The starting design was a 70-residue minibinder directed at a DUF4157 domain-containing protein from an unclassified Chloroflexota bacterium. All structures and outcomes here reflect a computer model's picture of the interface; none was measured in a laboratory.

Target sequence: MTGNLLQQLVALGLPWLWEQRDLHRADSRELSAEEKLAFRAYYEDATLDNVRLATVEYISNPPFYTDLQSSGYPTLDISGAAGVAYIDCIVVRKSTNQQSAWWNSLLFHELVHIVQFEVLGPRRHLEVYLRGWIENGYRYDSIPIEEQARRLEARFSGQGPPFSVREAVEAGLADLM

Starting design: QKRISPNITKDELYNLDMEILHEFSKENGKGGLHQVAEDFYKEVLKEIEGKDLTIEEIKEKIREILKRKF

In silico complex, binder last:
């Protein structure tokens, strides 16, 4: 089941992922100089210079989730999130206060996903994401690359020294492979 | 943005929720609470909509709900 279901979900999800990226990147901004300065000790300049940020009223679930529900599977509901990363484009809710104290924590978390996309490429990222979901009981909070992002965000929000997100992501992904 | 009670709009409540989630995240060393932000907001909205609560009473309600969920 995991191999066949996984390949079917990747086939449906990968075009959708690119569609979301293209849609939102078209009406997006670069990170500000202030935002880049906050993260320079954690991320490479190339990553911070390339990423785009867009706003939406709400975060949408993939349309193929309806088919999963009809077949009796749990759904991976992302609509409760304040932000999401599509390859190289971060999308956040329009109501988000980007001058808030919590903005940097949200943005850091999504930037971890940007690095995961850079390391794996979009297809492998989706495969690793969905495999983790399927193999860990169809639970969002048990997806290993989501756990990685939460753990690194917590380190960032703590008062510890800066660290390389790329090195941490690469090490964690090697352990999953 | 439409007011949901005498003292707060929807957008103001959302950002207040996020501020309190952020405080909790820092106090407890937990990342990623923004991943459940909309579901949490919907529960808070249900508890306060239409009620004549001060901002401080709304904050206390948010913290109650947060402790109950997490």
């Amino acid at each position: 089941m995991t191999g066949n279901l996984l390949q079917q979900l990747v086939a449906l999800g990968l075009p959708w992922l690119w569609e979301q990226r293209d849609l939102h990147r078209a009406d997006s901004r670069e990170l500000s100089a202030e935002e880049k300065l906050a993260f320079r000790a954690y991320y490479e300049d190339a990553t911070l210079d390339n990423v785009r940020l867009a706003t939406v009223e709400y975060i949408s679930n993939p349309p193929f989730y309806t088919d999963l529900q009809s077949s009796g599977y749990p759904t991976l509901d992302i609509s409760g999130a304040a932000g999401v990363a599509y390859i190289d484009c971060i999308v956040v809710r329009k109501s988000t206060n980007q001058q808030s104290a919590w903005w940097n924590s949200l943005l850091f978390h999504e930037l971890v996903h940007i690095v995961q996309f850079e390391v794996l490429g979009p297809r492998r990222h989706l495969e690793v994401y969905l495999r983790g979901w399927i193999e860990n009981g169809y639970r969002y909070d048990s997806i290993p690359i989501e756990e990685q992002a939460r753990r690194l965000e917590a380190r960032f929000s703590g008062q510890g020294p800066p660290f390389s997100v790329r090195e941490a992501v690469e090490a964690g992904l090697a352990d999953l492979m | 943005q439409k007011r949901i009670s005498p003292n707060i709009t929807k957008d103001e409540l959302y950002n207040l929720d996020m501020e309190i989630l952020h405080e909790f995240s820092k106090e407890n060393g937990k990342g990623g609470l923004h991943q459940v932000a909309e579901d949490f907001y919907k529960e808070v909205l249900k508890e306060i909509e239409g009620k004549d609560l001060t901002i401080e009473e709304i904050k206390e309600k948010i913290r109650e709900i947060l402790k109950r969920k997490f």

The binder's first helix set Tyr14, Asn15, Met18 and His22 against the target's surface from Arg93 to Trp102. Gly32, in the following loop, made a backbone hydrogen bond to target Glu153. The start of the second helix paired its backbone with the target's Gly80–Ala82 loop, while binder Gln35 reached toward target His109 and Tyr140, and binder Glu38 formed a salt bridge with target Arg93.

Each trial mutated the best binder so far, called the parent, and was compared with it.

## Trial 1: positions 14, 19 and 36

The mutations were tyrosine 14 to glutamate, glutamate 19 to arginine and valine 36 to isoleucine. Tyr14 had rested on target Arg93 and Ser95, while Glu19 and Val36 only grazed Trp102 and Gly80, respectively. The variant was predicted to bind much worse, and the model could not place it reliably. Losing the broad aromatic ring may have mattered, though no mutation was tested alone.

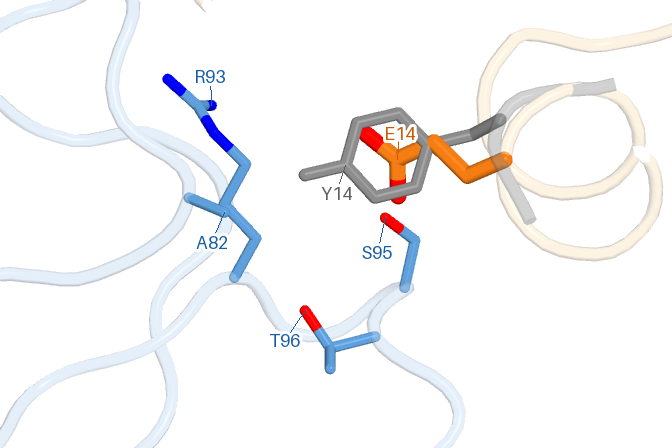
Tyrosine 14 to glutamate, overlaid on the parent's pose near target Arg93 and Ser95, with the old side chain gray, the new one orange and target residues blue. Each close-up shows one of several predicted models, with close polar atoms joined by dashes; only those that persist from model to model count as bonds in the text.

## Trial 2: positions 22 and 69

Histidine 22 to tryptophan was paired with lysine 69 to arginine. His22 had lain against target Ala101 and Trp102; Lys69 made no lasting contact. This variant was predicted to bind better and became the parent. Trp22 kept both neighbors and added a hydrogen bond to target Ser105, while binder Met18 now reached Ala82. Since Arg69 stayed off the interface, the larger ring, offering more surface and a hydrogen bond donor, was the likelier cause.

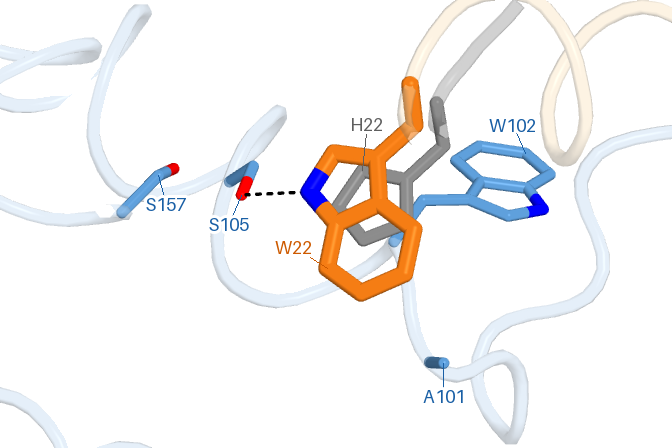
Histidine 22 to tryptophan beside target Ala101, Trp102 and Ser105.

## Trial 3: positions 11, 34 and 38

This trial changed aspartate 11 to serine, histidine 34 to proline and glutamate 38 to lysine. Asp11 had touched target Ser95. His34 had contacted Leu106 and bonded to the Ala82 backbone, and Glu38 had paired with Gly80 and Arg93. Predicted binding was worse, with no dependable pose. Proline lacks a backbone NH, and lysine would bring a positive charge toward Arg93, so either could have disturbed the site.

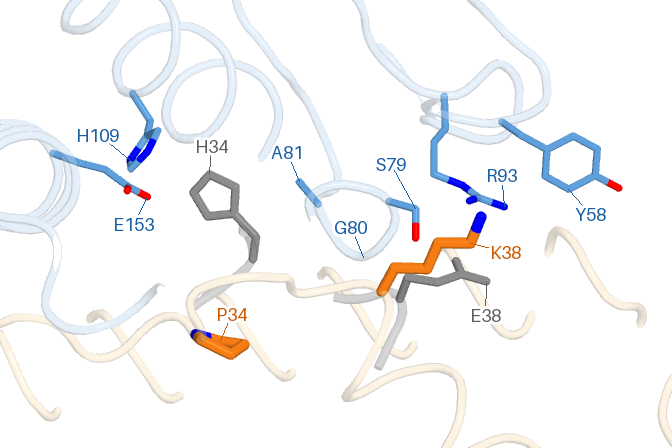
Histidine 34 to proline and glutamate 38 to lysine, overlaid on the parent's pose near target Gly80, Arg93 and His109.

## Trial 4: positions 15 and 22

Next came asparagine 15 to lysine and tryptophan 22 to aspartate. Asn15 had hydrogen-bonded to the target backbone at Ser95 and Asn97, and Trp22 had contacted Ala101, Trp102 and Ser105. The model predicted far worse binding and gave no trustworthy arrangement. Lysine probably could not reproduce the short amide's bonding geometry, and aspartate put a charge where a large ring had been.

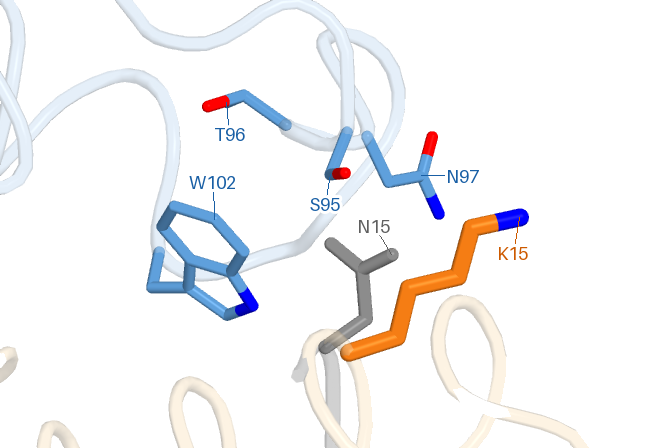
Asparagine 15 to lysine, overlaid on the parent's pose near target Ser95, Asn97 and Trp102.

## Trial 5: positions 22 and 38

Tryptophan 22 to arginine replaced the ring beside target Trp102, and glutamate 38 to aspartate shortened the partner of target Arg93. The variant was predicted to bind much worse, and its position was uncertain. Flexible, charged arginine may have been a poor substitute for the ring, while aspartate may have fallen short of Arg93.

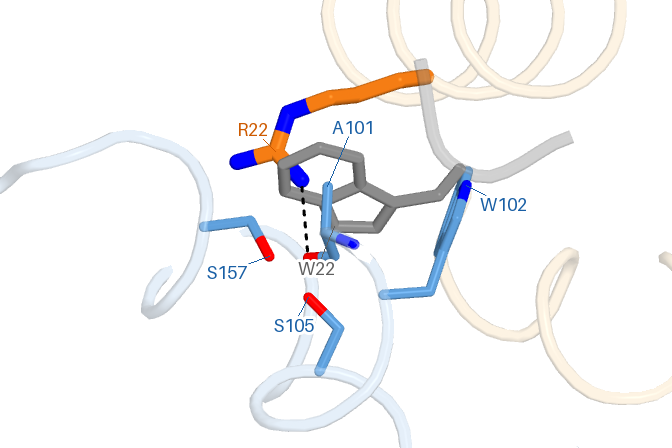
Tryptophan 22 to arginine near target Ala101, Trp102 and Ser105.

## Trial 6: positions 32 and 35

The mutations were glycine 32 to aspartate and glutamine 35 to serine. Gly32 had bonded to target Glu153, and Gln35 to His109, Tyr140 and Glu146. Predicted binding was essentially unchanged, and the parent was kept. Those hydrogen bonds disappeared, but Ser35 still touched Tyr140 and made a backbone bond with Ala81, while Asp32 brushed Asp141 and Arg150. The lost bonds may have added little, as can happen when polar groups must shed water to pair, or other adjustments may have offset them.

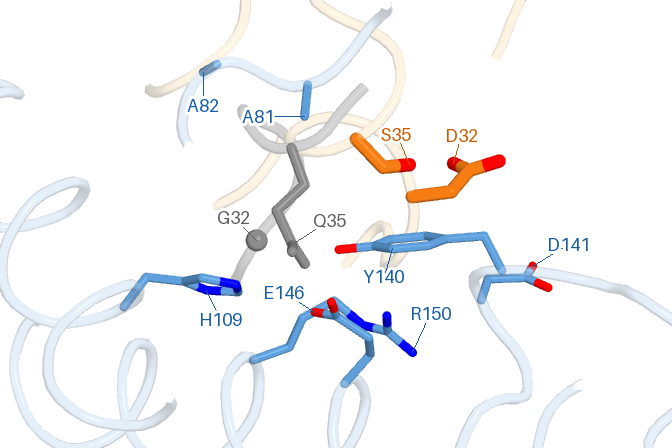
Glutamine 35 to serine and glycine 32 to aspartate near target Ala81, His109, Tyr140 and Arg150.

## Trial 7: positions 15 and 34

Asparagine 15 to lysine returned, now with histidine 34 to glutamine. The original residues had held the target's Ser95–Asn97 loop and its Ala82 and Leu106, respectively. The pair was predicted to bind far worse, without a credible pose. The resemblance to trial 4 cast suspicion on Lys15, although losing the histidine ring could also have contributed.

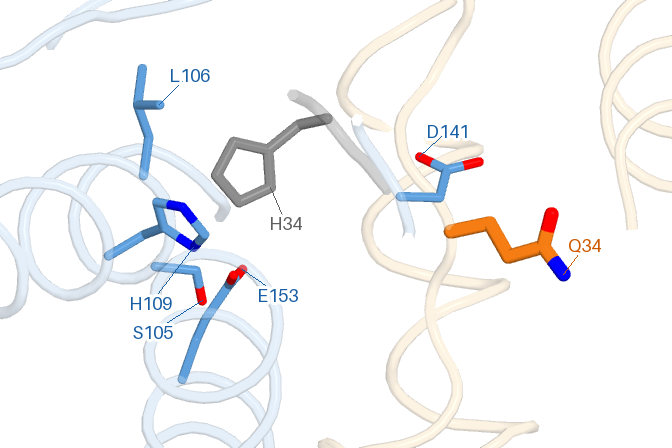
Histidine 34 to glutamine, overlaid on the parent's pose near target Leu106, His109 and Glu153.

## Trial 8: positions 10 and 37

Lysine 10 to glycine accompanied alanine 37 to valine. Lys10 had no persistent target contact, and Ala37 bonded through its backbone to target Gly80. Binding was predicted to be much worse, and no reliable complex emerged. Both glycine and valine favor helices less than the residues they replaced, so the cost may have lain in the binder's own structure.

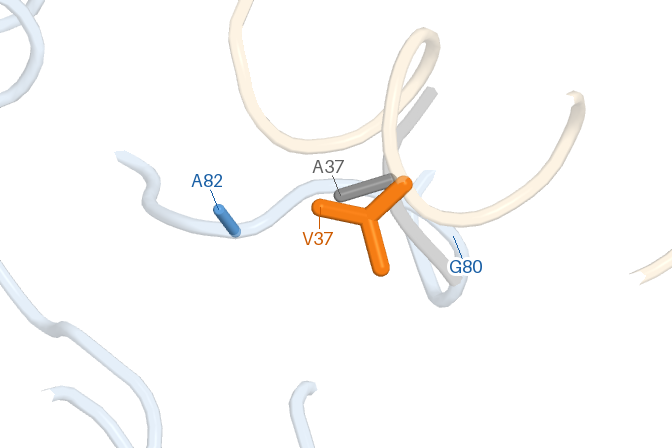
Alanine 37 to valine, overlaid on the parent's pose near target Gly80 and Ala82.

## Trial 9: positions 10 and 31

This trial combined lysine 10 to arginine, away from the interface, with glycine 31 to alanine, where the binder's loop skimmed target Arg150, Glu153 and Ala154. The variant was predicted to bind worse. Ala31 pressed against Ala154, but the Gly32–Glu153 bond and the Met18–Ala82 contact were lost. Trial 6 had tolerated those same losses, so they were an incomplete explanation; the loop may also have needed glycine's flexibility.

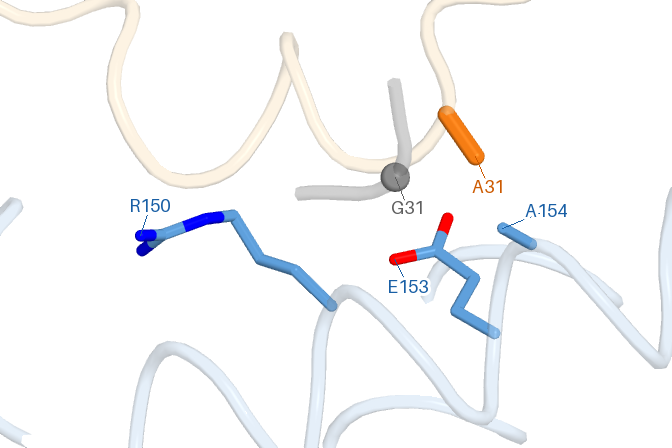
Glycine 31 to alanine beside target Arg150, Glu153 and Ala154.

## Trial 10: positions 20 and 30

The mutations were isoleucine 20 to valine and lysine 30 to leucine. Ile20 made no regular contact with the target, and Lys30 only grazed its Ala154. The model predicted better binding, and both mutations passed into the new parent. Val20 and Leu30 engaged the target no more than their predecessors had, so the contacts did not explain the gain.

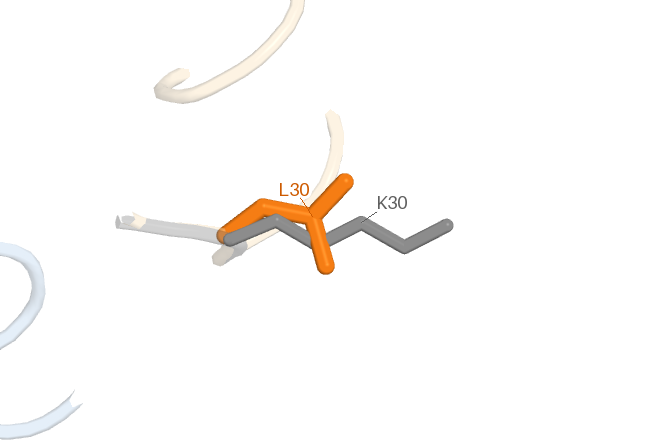
Lysine 30 to leucine, with no target residue near enough to be drawn.

## Trial 11: positions 11, 26 and 36

Aspartate 11 to glutamate, lysine 26 to arginine and valine 36 to isoleucine were tried together. Asp11 had touched target Ser95, Lys26 had no stable partner, and Val36 had brushed Gly80. Although each mutation was conservative, the variant was predicted to bind far worse. Glu11 and Ile36 kept the old contacts, and Arg26 just reached target Ser157 and Gln159, leaving no evident cause. Ile36 had also appeared in trial 1, which made it a suspect.

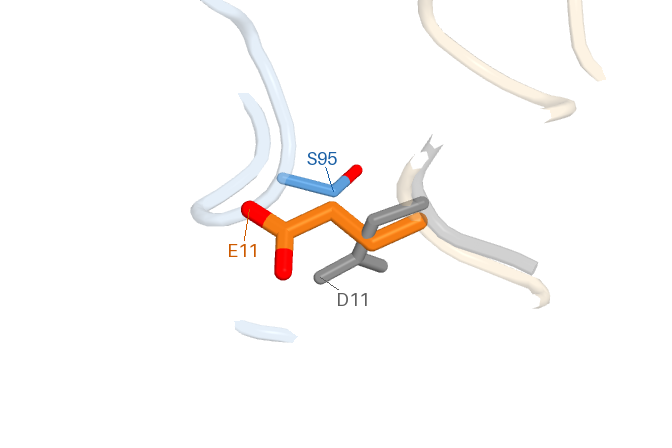
Aspartate 11 to glutamate beside target Ser95.

## Trial 12: positions 15, 19 and 37

This trial changed asparagine 15 to isoleucine, glutamate 19 to glutamine and alanine 37 to arginine. Asn15 had bonded to the target's Ser95–Asn97 loop, Glu19 had skimmed Trp102, and Ala37 had paired with Gly80. Much worse binding was predicted, with no convincing placement. Isoleucine's side chain cannot form hydrogen bonds, and arginine may have crowded the backbone pairing at Gly80.

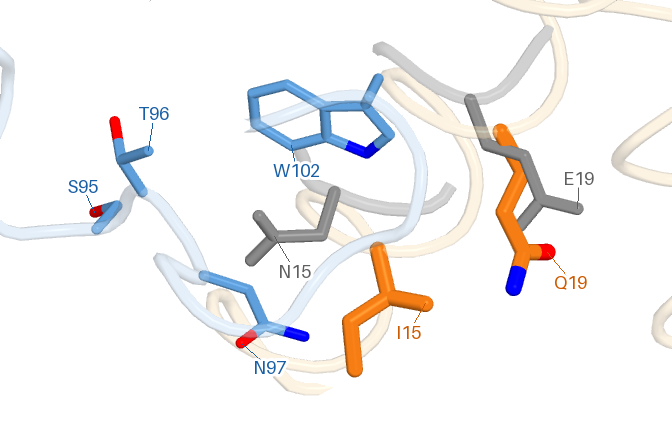
Asparagine 15 to isoleucine and glutamate 19 to glutamine, overlaid on the parent's pose near target Ser95, Asn97 and Trp102.

## Trial 13: positions 18, 30 and 38

The mutations were methionine 18 to tyrosine, leucine 30 to methionine and glutamate 38 to aspartate. Met18 had contacted target Ala82 and Trp102, Leu30 had grazed Ala154, and Glu38 had engaged Gly80 and Arg93. The variant was predicted to bind worse. Tyr18 and Met30 retained their neighbors; binder Tyr14 gained a hydrogen bond to Thr96, while Asn15 lost touch with Trp102. Asp38 gave up both of its partners and lay near the target's similarly charged Asp77. Trading attraction for repulsion was a plausible cause.

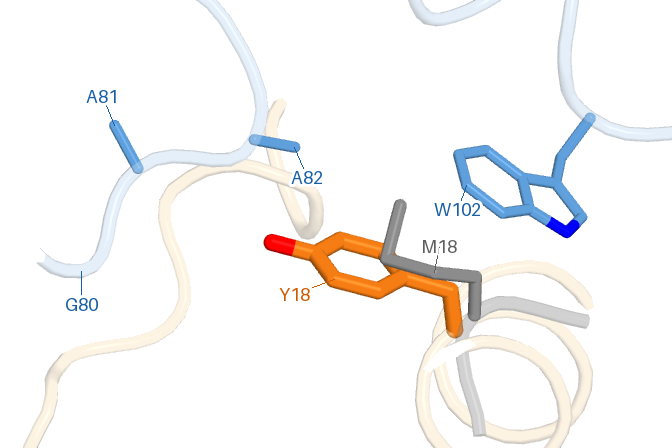
Methionine 18 to tyrosine near target Ala82 and Trp102.

## Trial 14: positions 26, 36 and 37

Lysine 26 to isoleucine was combined with valine 36 to asparagine and alanine 37 to isoleucine. Lys26 had lacked a lasting contact, Val36 had brushed target Gly80, and Ala37 had bonded to that residue's backbone. This variant was predicted to bind far better and became the parent.

Ile26 settled against target Ser157. Ile37 preserved the backbone bond and added packing against Ala81 and Ala82, while Asn36 remained peripheral. Covering these small target residues with nonpolar side chains probably helped, though the credit could not be divided. The similar Val37 in trial 8 may have been too short, or undermined by the accompanying Gly10.

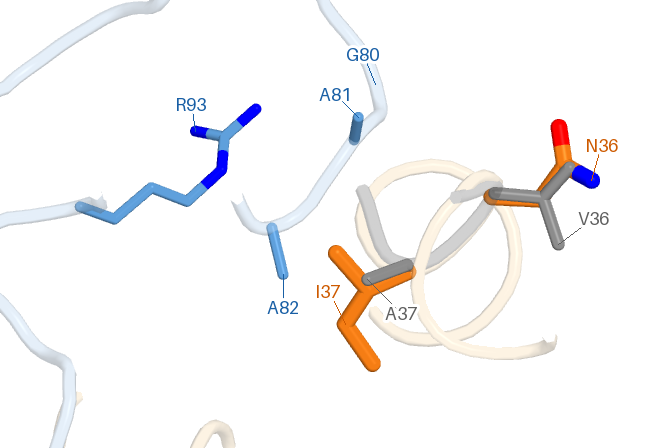
Alanine 37 to isoleucine and valine 36 to asparagine near target Gly80, Ala81 and Ala82.

## Trial 15: positions 15, 18 and 22

Asparagine 15 to lysine, methionine 18 to glutamine and tryptophan 22 to aspartate altered the face of the first helix that met target Trp102. The model predicted much worse binding and could not settle on a pose. As in trial 4, the likely cost was lost hydrogen bonding and packing, here compounded by a polar amide replacing methionine.

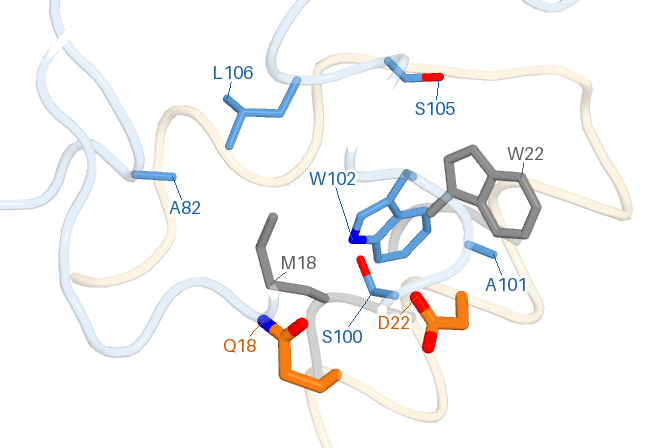
Tryptophan 22 to aspartate and methionine 18 to glutamine near target Ala82, Trp102 and Ser105.

## Trial 16: positions 11, 30 and 31

The mutations were aspartate 11 to leucine, leucine 30 to tyrosine and glycine 31 to glutamine. Asp11 had hydrogen-bonded to target Ser95, and the loop residues had lightly touched the helix around Ala154. Predicted binding was far worse, and the pose was unreliable. Leucine could not retain the side-chain bond, and Gln31 may have strained the loop, consistent with trial 9.

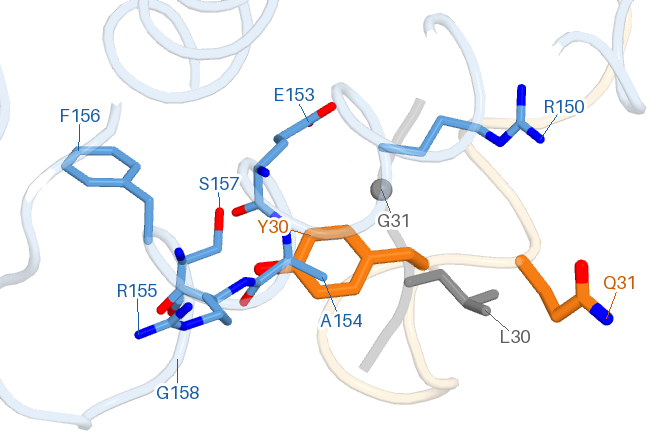
Leucine 30 to tyrosine and glycine 31 to glutamine, overlaid on the parent's pose near target Arg150, Glu153 and Ala154.

## Trial 17: positions 29 and 35

Glycine 29 to methionine was paired with glutamine 35 to glutamate. Gly29 had grazed target Ala154, and Gln35 had hydrogen-bonded to His109, Tyr140, Glu146 and Arg150. The variant was predicted to bind worse. Met29 added no contact. Glu35 formed a salt bridge with Arg150 but lay close to the target's acidic Asp141 and Glu146. Since neutral serine had been tolerated here, repulsion was a reasonable explanation, although losing the loop glycine may also have mattered.

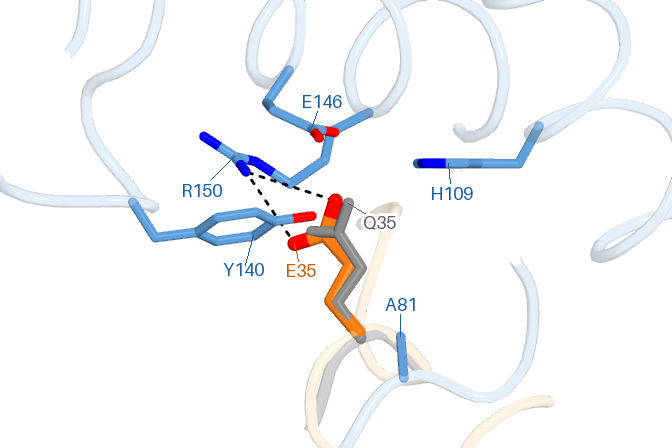
Glutamine 35 to glutamate among target His109, Tyr140, Glu146 and Arg150.

## The final design

The best design came from trial 14 and was predicted to bind far better than the start, with a confidently modelled interface. It carried Val20, Trp22, Ile26, Leu30, Asn36, Ile37 and Arg69.

Final design: QKRISPNITKDELYNLDMEVLWEFSIENGLGGLHQNIEDFYKEVLKEIEGKDLTIEEIKEKIREILKRRF

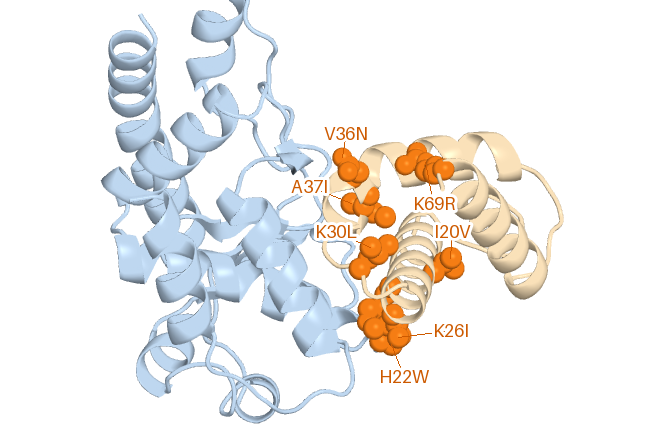
The final complex, with the target pale blue, the binder pale orange and the side chains that differ from the start as orange spheres.

The predictions favored a binder with aromatic or nonpolar side chains at Tyr14, Met18 and Trp22, covering the target from Arg93 to Ser105, and with Ile26 against Ser157 and Ile37 against Ala81 and Ala82. They also favored keeping Asp11 and Asn15 as short polar partners for the target's Ser95–Asn97 loop, His34 against its Leu106, and Glu38 long enough to reach its Arg93. The binder's second helix retained backbone pairing with target Gly80 and Ala82, and position 35 accepted a neutral polar residue.

Because mutations always came in groups, the warnings were tentative. The predictions disfavored charge at binder position 22, replacement of Asn15 or Gly31, isoleucine at 36, an acid at 35, and a shorter or positive side chain at 38.